Mutating a nanobody against a HIT domain protein

The target is a HIT domain-containing protein from Chloroflexota.

Target sequence: MFEHLNSILPVNRLYETSLLLAFYHPKPVYPIHILIVPKKAIRDLARLADQPDLYRSELMEDVLRCVREMVFRMNLEKLGYRLIVNGGSYQEVGELHFHLVSGEHSPK

Starting nanobody: QVQLVESGGGLVQAGGSLRLSCAASGFTVSLYYMGWYRQAPGKQRELVAAISSDGSTDYGDSVKGRFTISRGNAKNTVYLQMNSLSVEDTAVYYCARLFGFKPLNIDLAVALYWGQGTQVTVSS

In silico complex, binder last:
């Protein structure tokens, strides 16, 4: 099963746990533009507080570990980075996700 | 825990139709973006149909007008109706759970996982 999935997956899986997947944004607006996406559907950041405490804490630990790994792997301490979560009218996708970005924003 | 099981593939004559089913367990399909990928021998896998949580759909150019994605929420199942089939539709078809953007655009959707696939063979 997993070997077939690995051989046919269309996305570069930069970091993965049982709770999240990180991959390059398919239409980036920053020179480095990574999406960090929970595998469970959570509408937005505010609804994360409605999740069980253990799930919420484990997910956020995985997010922080993912960010740390990307920072080391891509030398983002030197380049600078932002971790962005959009809420309300700024959220364009109806599932919670984080952007790890570096470099200057370039409009699509 | 999470499973996607495709069925309904088989051998069909050109011009014919098939309906694929994707039974999901471990999650509720209506809460997620879902889609169908296909992979022909020696070719890159491609997303051919997607349905968002609000019911919007999008299709690849090669199947638009011939394929219809739908879901049966009571059965927790996603369907792909394939009409006017040709030899070029021969492939393994995979049901997938997607991360997608609004408005739904299959060129921007990303598979989070998918099932084992079901073979569709179209003979001339």
């Amino acid at each position: 099963m997993f070997e077939h999935l690995n051989s046919i997956l269309p996305v570069n899986r930069l970091y993965e746990t049982s709770l999240l997947l990180a991959f390059y944004h398919p239409k980036p607006v920053y020179p480095i533009h990574i999406l960090i996406v929970p595998k469970k559907a959570i509408r937005d950041l505010a609804r994360l507080a409605d999740q069980p405490d253990l799930y919420r804490s484990e997910l956020m630990e995985d997010v922080l570990r993912c960010v740390r790994e990307m920072v080391f792997r891509m030398n983002l301490e030197k380049l600078g980075y932002r971790l962005i979560v959009n809420g309300g009218s700024y959220q364009e996708v109806g599932e919670l996700h984080f952007h790890l970005v570096s470099g200057e924003h370039s409009p699509k | 825990q999470v499973q996607l099981v495709e069925s309904g593939g088989g051998l069909v004559q050109a011009g014919g139709s098939l309906r694929l089913s994707c039974a999901a367990s471990g999650f509720t399909v209506s809460l997620y973006y879902m889609g169908w990928y296909r992979q022909a021998p020696g070719k890159q896998r491609e997303l051919v149909a997607a349905i968002s949580s609000d019911g919007s759909t999008d299709y690849g150019d090669s199947v638009k007008g011939r394929f219809t994605i739908s879901r049966g929420n009571a059965k927790n199942t996603v369907y792909l109706q394939m009409n006017s089939l040709s030899v070029e539709d021969t492939a393994v078809y995979y049901c997938a759970r997607l991360f997608g953007f609004k408005p739904l655009n299959i060129d921007l959707a990303v598979a989070l996982y998918w099932g084992q696939g079901t073979q569709v063979t179209v003979s001339s």

The starting nanobody sits mainly on its CDR3 loop, with Phe99 and Phe101 against a target patch around Leu35 and Val93, Leu108 at target Lys27, and Val110 at target Val11 and Phe23. Tyr32 in CDR1 meets target Ala41, while framework residues rest on the target's N-terminal stretch. Numbering is sequential along each chain, and residues belong to the nanobody unless marked as the target's. All structures and binding effects here are computed, and would need experiments to confirm them.

What does Lys102→Phe + Asn105→Ala do in CDR3, where Lys102 grazes target Glu92 and Asn105 has no lasting contact?

Result: Predicted affinity decreases, so the starting design remains the current lead. No reliable binding pose emerges, and the sparse original contacts do not explain why.

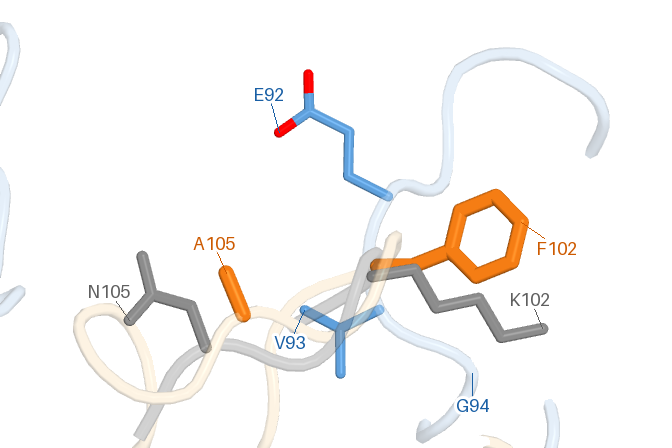
Lys102→Phe + Asn105→Ala near target Glu92 and Val93, with old side chains gray, new ones orange and target residues blue. Each close-up shows one of several predicted models, with close polar atoms joined by dashes; the text goes by what most predictions agree on, which may be fewer bonds.

What about Tyr32→Val + Leu112→Ile, when Tyr32 rests on target Ala41 and Leu112, in CDR3, has no steady partner?

Result: Predicted affinity increases greatly, making this the current lead. The nanobody shifts: Ile112 meets target Lys39, both it and Ala111 form backbone hydrogen bonds to target Arg13, and Phe99 gains target Phe23. Val32 only brushes target Ala41 and Glu95. Either mutation may help CDR3 settle closer.

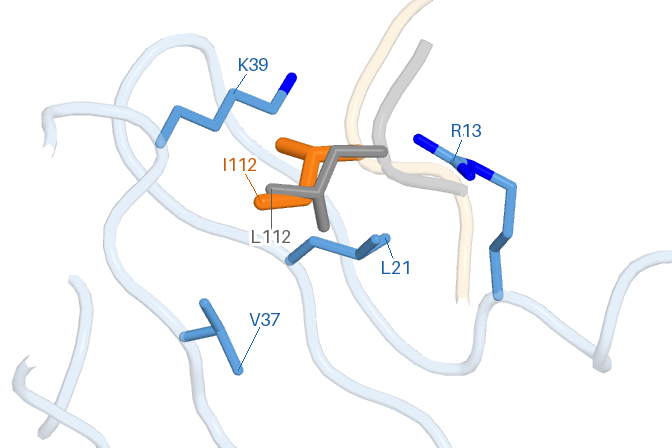
Leu112→Ile among target Arg13, Leu21, Val37 and Lys39.

How does Phe99→Ile + Leu108→Met fare, given that Phe99 contacts target Phe23, Val37, Val93 and His97, and Leu108 target Pro26 and Lys27?

Result: The candidate scores far below the current lead and cannot be placed confidently. Isoleucine may be unable to fill the ring's space, though methionine could contribute.

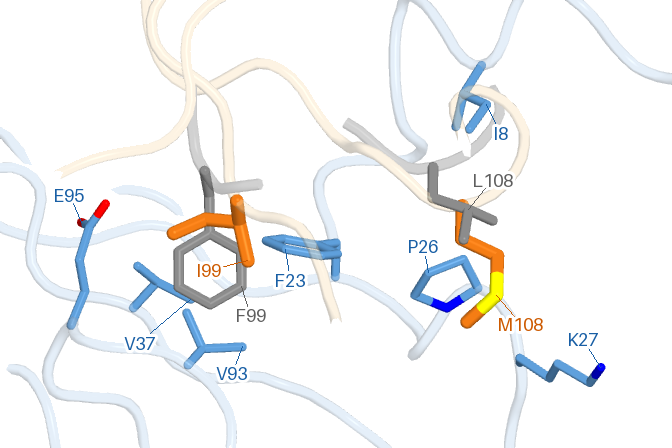
Phe99→Ile + Leu108→Met with target Phe23, Lys27, Val37 and Val93.

What follows from Asp107→Trp + Ala111→Asp in CDR3, where Asp107 lacks a steady contact and Ala111's backbone bonds to target Arg13?

Result: The pair is predicted to be strongly deleterious, leaving no dependable pose. Added bulk, or a charge beside that hydrogen bond, may disturb the loop.

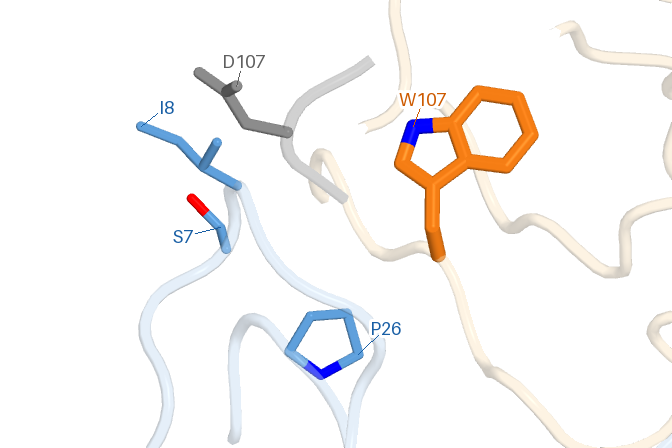
Asp107→Trp, laid onto the earlier pose, near target Ser7, Ile8 and Pro26.

Val32 lightly touches target Ala41 and Glu95, and Asp107 is unengaged, so what does Val32→Tyr + Asp107→Gly do?

Result: It is expected to reduce affinity sharply. Tyr32 presses on both target residues, but the pose moves and Ile112 loses its bond to target Arg13. The larger ring may prop the nanobody out of position, or glycine may loosen CDR3.

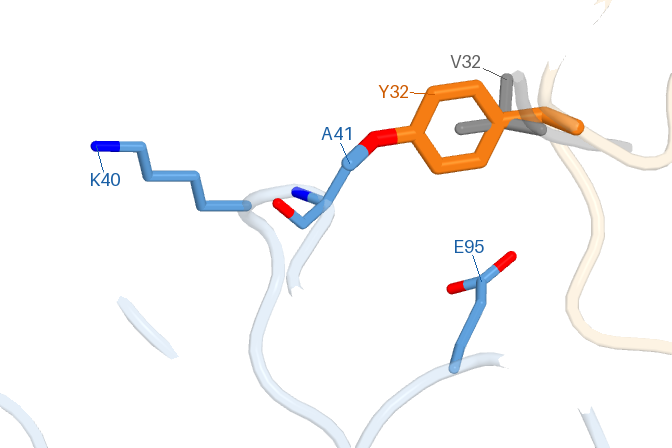
Val32→Tyr beside target Lys40, Ala41 and Glu95.

What happens with Arg97→Gln + Leu108→Trp? Arg97, in CDR3, forms a salt bridge with target Glu95 and hydrogen-bonds to target Lys39's backbone, while Leu108 lies against target Pro26 and Lys27.

Result: Predicted affinity decreases steeply. In a shifted pose, Gln97 merely skims target Lys39 and Ala41, and Trp108 keeps only target Lys27. Neutral glutamine cannot form the salt bridge, a likely cost.

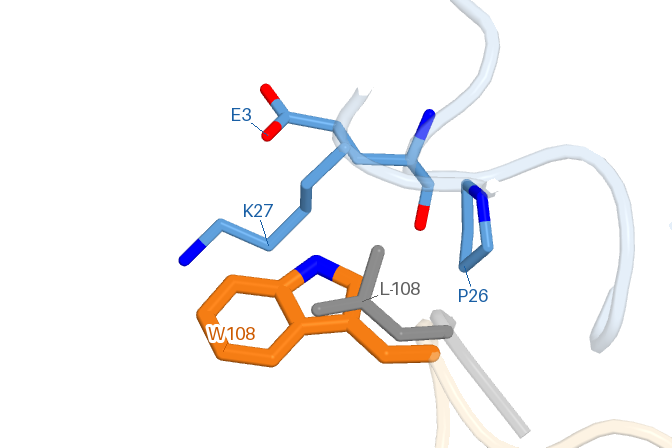
Leu108→Trp near target Glu3, Pro26 and Lys27.

How does Val32→Tyr + Phe99→Ser compare, changing the light contact at target Ala41 and Glu95 and the ring against target Phe23, Val37, Val93 and His97?

Result: It scores far below the current lead, without a trustworthy pose. Small, polar serine probably leaves the hydrophobic patch uncovered, and tyrosine may add to the loss.

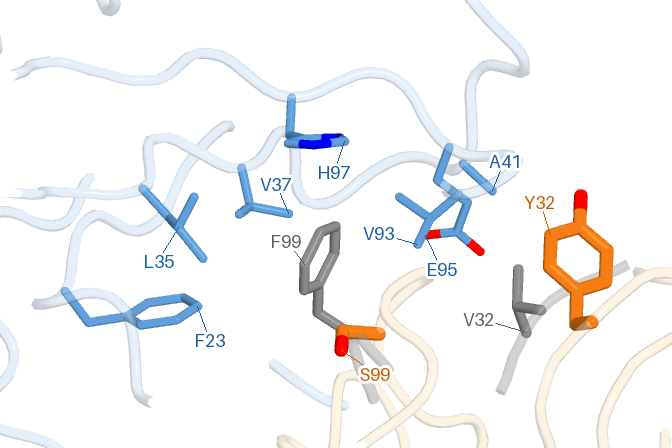
Phe99→Ser + Val32→Tyr with target Phe23, Val37, Ala41 and Val93.

What of Val32→Tyr + Asp107→Glu + Val110→Thr, where Val32 grazes target Ala41 and Glu95, Asp107 has no partner and Val110 meets target Phe23?

Result: The trio is expected to hurt badly, and its placement is uncertain. Tyrosine's bulk and threonine's hydroxyl beside a nonpolar ring are both plausible causes.

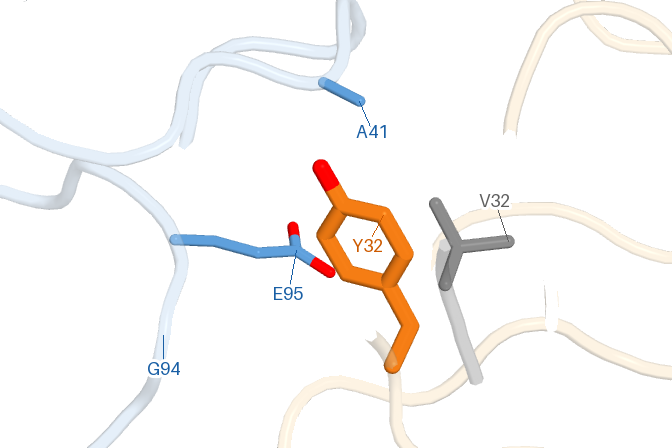
Val32→Tyr near target Ala41, Gly94 and Glu95.

What does Leu108→Gly + Val110→Ala + Tyr113→Ala do? Leu108 contacts target Pro26 and Lys27, Val110 meets target Phe23, and CDR3's Tyr113 brushes target Lys39.

Result: Predicted affinity decreases. Ala110 retains target Phe23, but Gly108 hardly reaches target Pro26 and Ala113 disengages. The pose shifts and Ile112 loses target Arg13 and Lys39, suggesting that the larger side chains help position the loop.

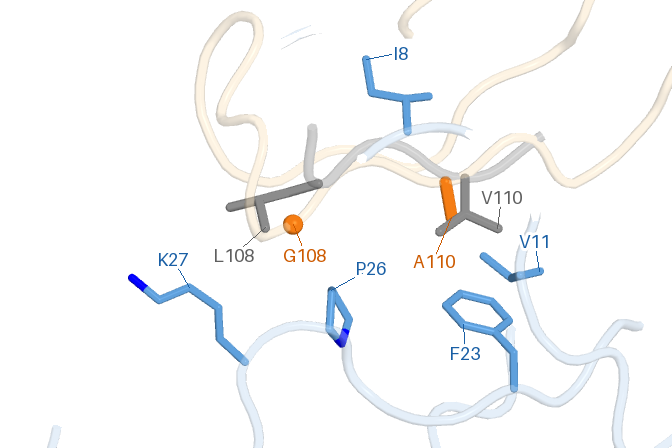
Val110→Ala + Leu108→Gly with target Phe23, Pro26 and Lys27.

How does Lys102→Arg + Ile112→Phe fare, with Lys102 skimming target Glu92 and Ile112 engaging target Arg13 and Lys39?

Result: It scores below the current lead. Arg102 touches as lightly as lysine did, while Phe112 keeps both contacts and adds target Leu21 and Val37 in a shifted pose. The contacts alone do not explain the decline.

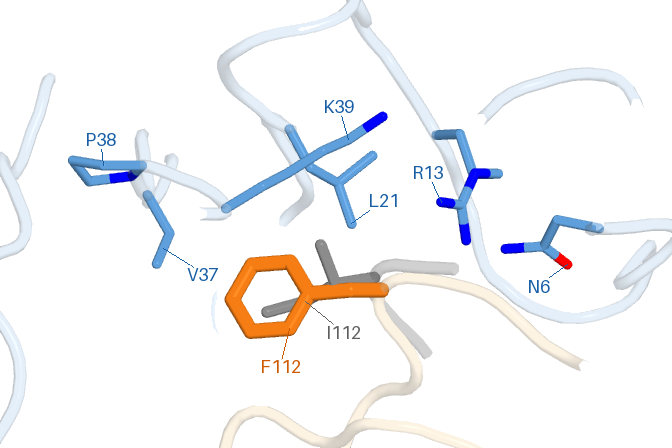
Ile112→Phe among target Arg13, Leu21, Val37 and Lys39.

What comes of Phe101→Leu + Asp107→Gln, when Phe101 covers target His25, Pro26, Leu35 and Val93 and Asp107 has no stable contact?

Result: The pair is predicted to be deleterious. The pose moves, Leu101 keeps only target His25 and Pro26, and Gln107 grazes target Asn6 and Ser7. Leucine seems too small to span the patch.

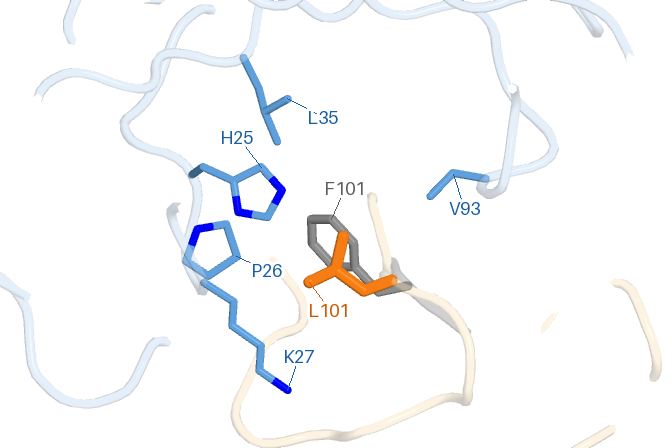
Phe101→Leu with target His25, Pro26, Leu35 and Val93.

What about Lys102→Pro + Asp107→Phe, where Lys102 only brushes target Glu92 and Asp107 is unengaged?

Result: This candidate is expected to enhance affinity and becomes the current lead. Pro102 rests on target Val93, Phe99 gains target Glu95 and Ile112 gains target Val37. Proline may stiffen the loop usefully, though Phe107, without a steady contact, could act indirectly.

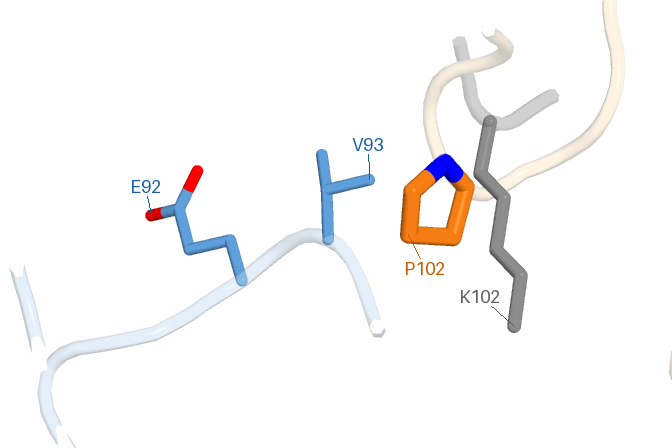
Lys102→Pro beside target Glu92 and Val93.

Pro102 now meets target Val93, and Ile112 target Arg13, Val37 and Lys39, so what does Pro102→Gly + Ile112→Leu do?

Result: Predicted affinity decreases greatly. The pose shifts, and both Gly102 and Phe101 lose target Val93. Leu112 keeps the backbone bond but lies against target Leu21 and Phe23 instead. Extra flexibility and altered branching may together unseat CDR3.

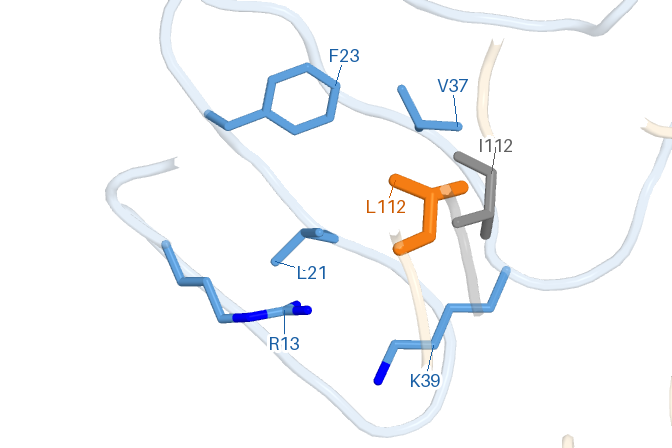
Ile112→Leu among target Arg13, Leu21, Phe23, Val37 and Lys39.

How does Leu108→Arg + Ile112→Phe compare, given Leu108's contact with target Lys27 and Ile112's with target Arg13, Val37 and Lys39?

Result: It is expected to hurt. Arg108 puts positive charge near target Lys27, probably causing repulsion. Phe112 meets target Leu21, Phe23 and Val37, but the shifted loop loses both backbone bonds to target Arg13.

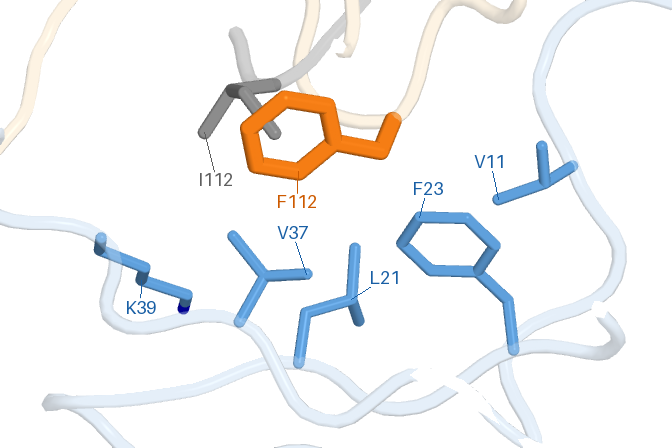
Ile112→Phe with target Leu21, Phe23 and Val37.

What follows from Arg97→Asn + Val110→Trp, where Arg97 holds target Glu95 and the backbone of target Lys39, and Val110 touches target Phe23?

Result: The candidate scores far below the current lead, with no convincing pose. Asparagine lacks arginine's reach and charge, and tryptophan may crowd the interface, so either could be responsible.

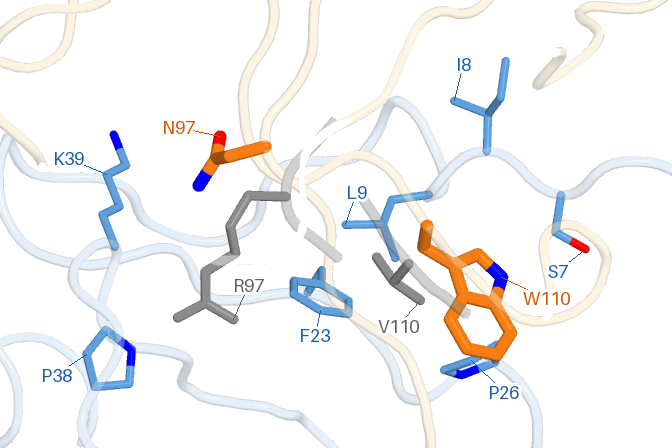
Val110→Trp + Arg97→Asn near target Ile8, Phe23, Pro38 and Lys39.

What does Phe99→Leu + Pro102→Gln do? Phe99 sits among target Phe23, Leu35, Val37, Val93, Glu95 and His97, and Pro102 shares target Val93.

Result: A large decrease in affinity is predicted, and the pose is unresolved. Leucine may substitute poorly for a flat ring, while glutamine removes proline's backbone restraint.

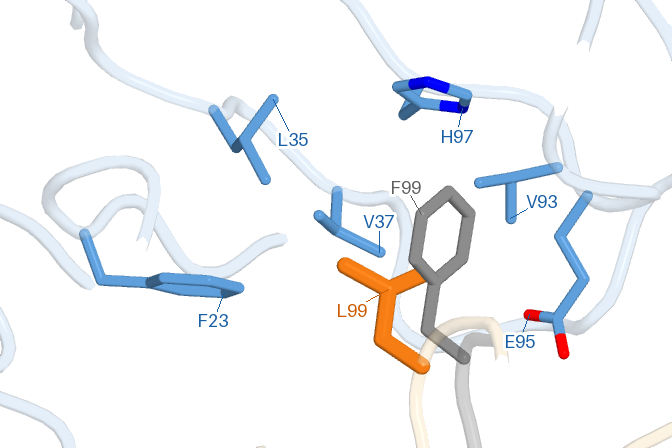
Phe99→Leu among target Phe23, Leu35, Val37, Val93 and His97.

What of Leu31→Trp + Ala109→Val + Tyr113→Phe, when Leu31 in CDR1 and Ala109 in CDR3 lack steady contacts and Tyr113 rests on target Lys39?

Result: The trio is predicted to be beneficial and becomes the current lead. Trp31 reaches target Ala41 and Arg43, Phe113 keeps target Lys39, and Val109 stays unengaged. Framework Val2 gains target Lys39 and Lys40, and Arg97 bonds to target Pro38's backbone, although Phe101 loses target Pro26. Tryptophan's broad ring plausibly extends the interface, but its effect is not isolated.

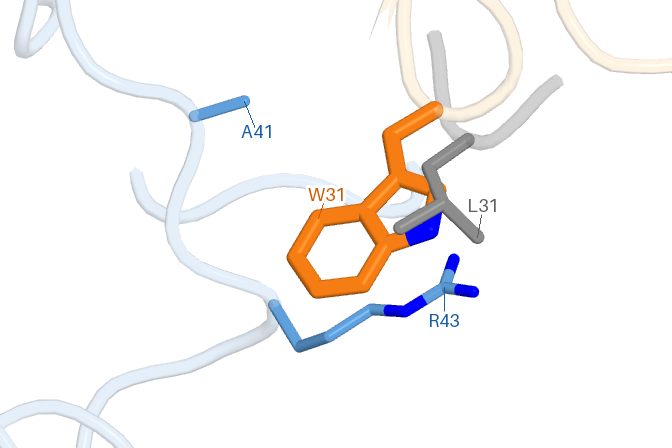
Leu31→Trp beside target Ala41 and Arg43.

How does Trp31→Thr + Val32→Tyr + Phe101→Arg fare? Trp31 covers target Ala41 and Arg43, Val32 grazes target Ala41 and Glu95, and Phe101 meets target His25, Leu35, Glu92 and Val93.

Result: It is expected to reduce affinity severely and yields no reliable pose. Removing two contacting rings, placing charge on a partly hydrophobic patch and enlarging position 32 could all contribute.

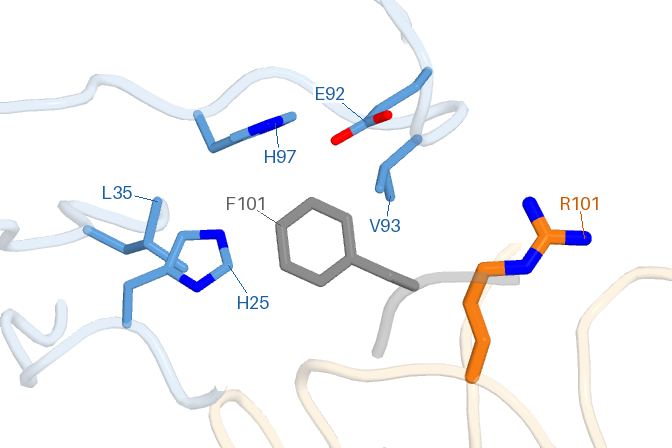
Phe101→Arg, laid onto the earlier pose, near target His25, Leu35, Glu92 and Val93.

The best design overall carries Leu31→Trp + Tyr32→Val + Lys102→Pro + Asp107→Phe + Ala109→Val + Leu112→Ile + Tyr113→Phe. Its predicted affinity is far above the starting design's, and its interface is modelled with confidence.

Final nanobody: QVQLVESGGGLVQAGGSLRLSCAASGFTVSWVYMGWYRQAPGKQRELVAAISSDGSTDYGDSVKGRFTISRGNAKNTVYLQMNSLSVEDTAVYYCARLFGFPPLNIFLVVAIFWGQGTQVTVSS

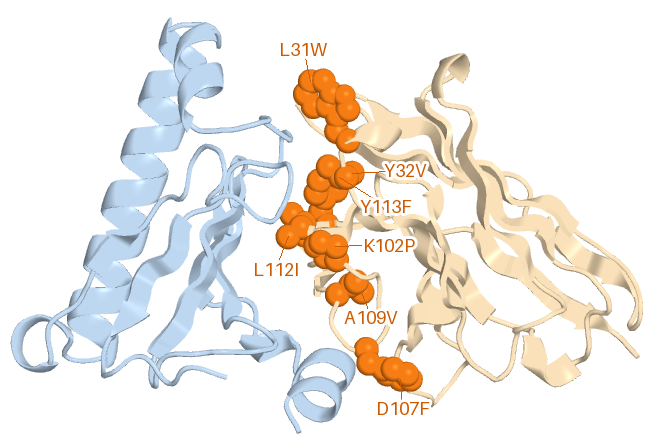
The final complex, with the target pale blue, the nanobody pale orange and side chains that differ from the start as orange spheres.

What does this target want from a binder? Because the mutations come in groups, individual preferences are inferences. The predictions favor aromatic rings at 99 and 101 over the hydrophobic patch around target Leu35 and Val93, and arginine at 97 to reach target Glu95 and the backbone of target Pro38 and Lys39. They favor isoleucine at 112, with the backbone at 111 and 112 bonded to target Arg13. Around this core they prefer rigid proline at 102, moderately sized nonpolar side chains at 108 and 110, a ring at 113 against target Lys39, and a broad ring at 31 beside a small residue at 32.

The predictions disfavor candidates that replace either central phenylalanine, remove the charge at 97, restore tyrosine at 32, introduce glycine at 102, 107 or 108, or put positive charge beside target Lys27. They also disfavor both candidates with phenylalanine at 112, a reminder that touching more of the target need not raise predicted affinity.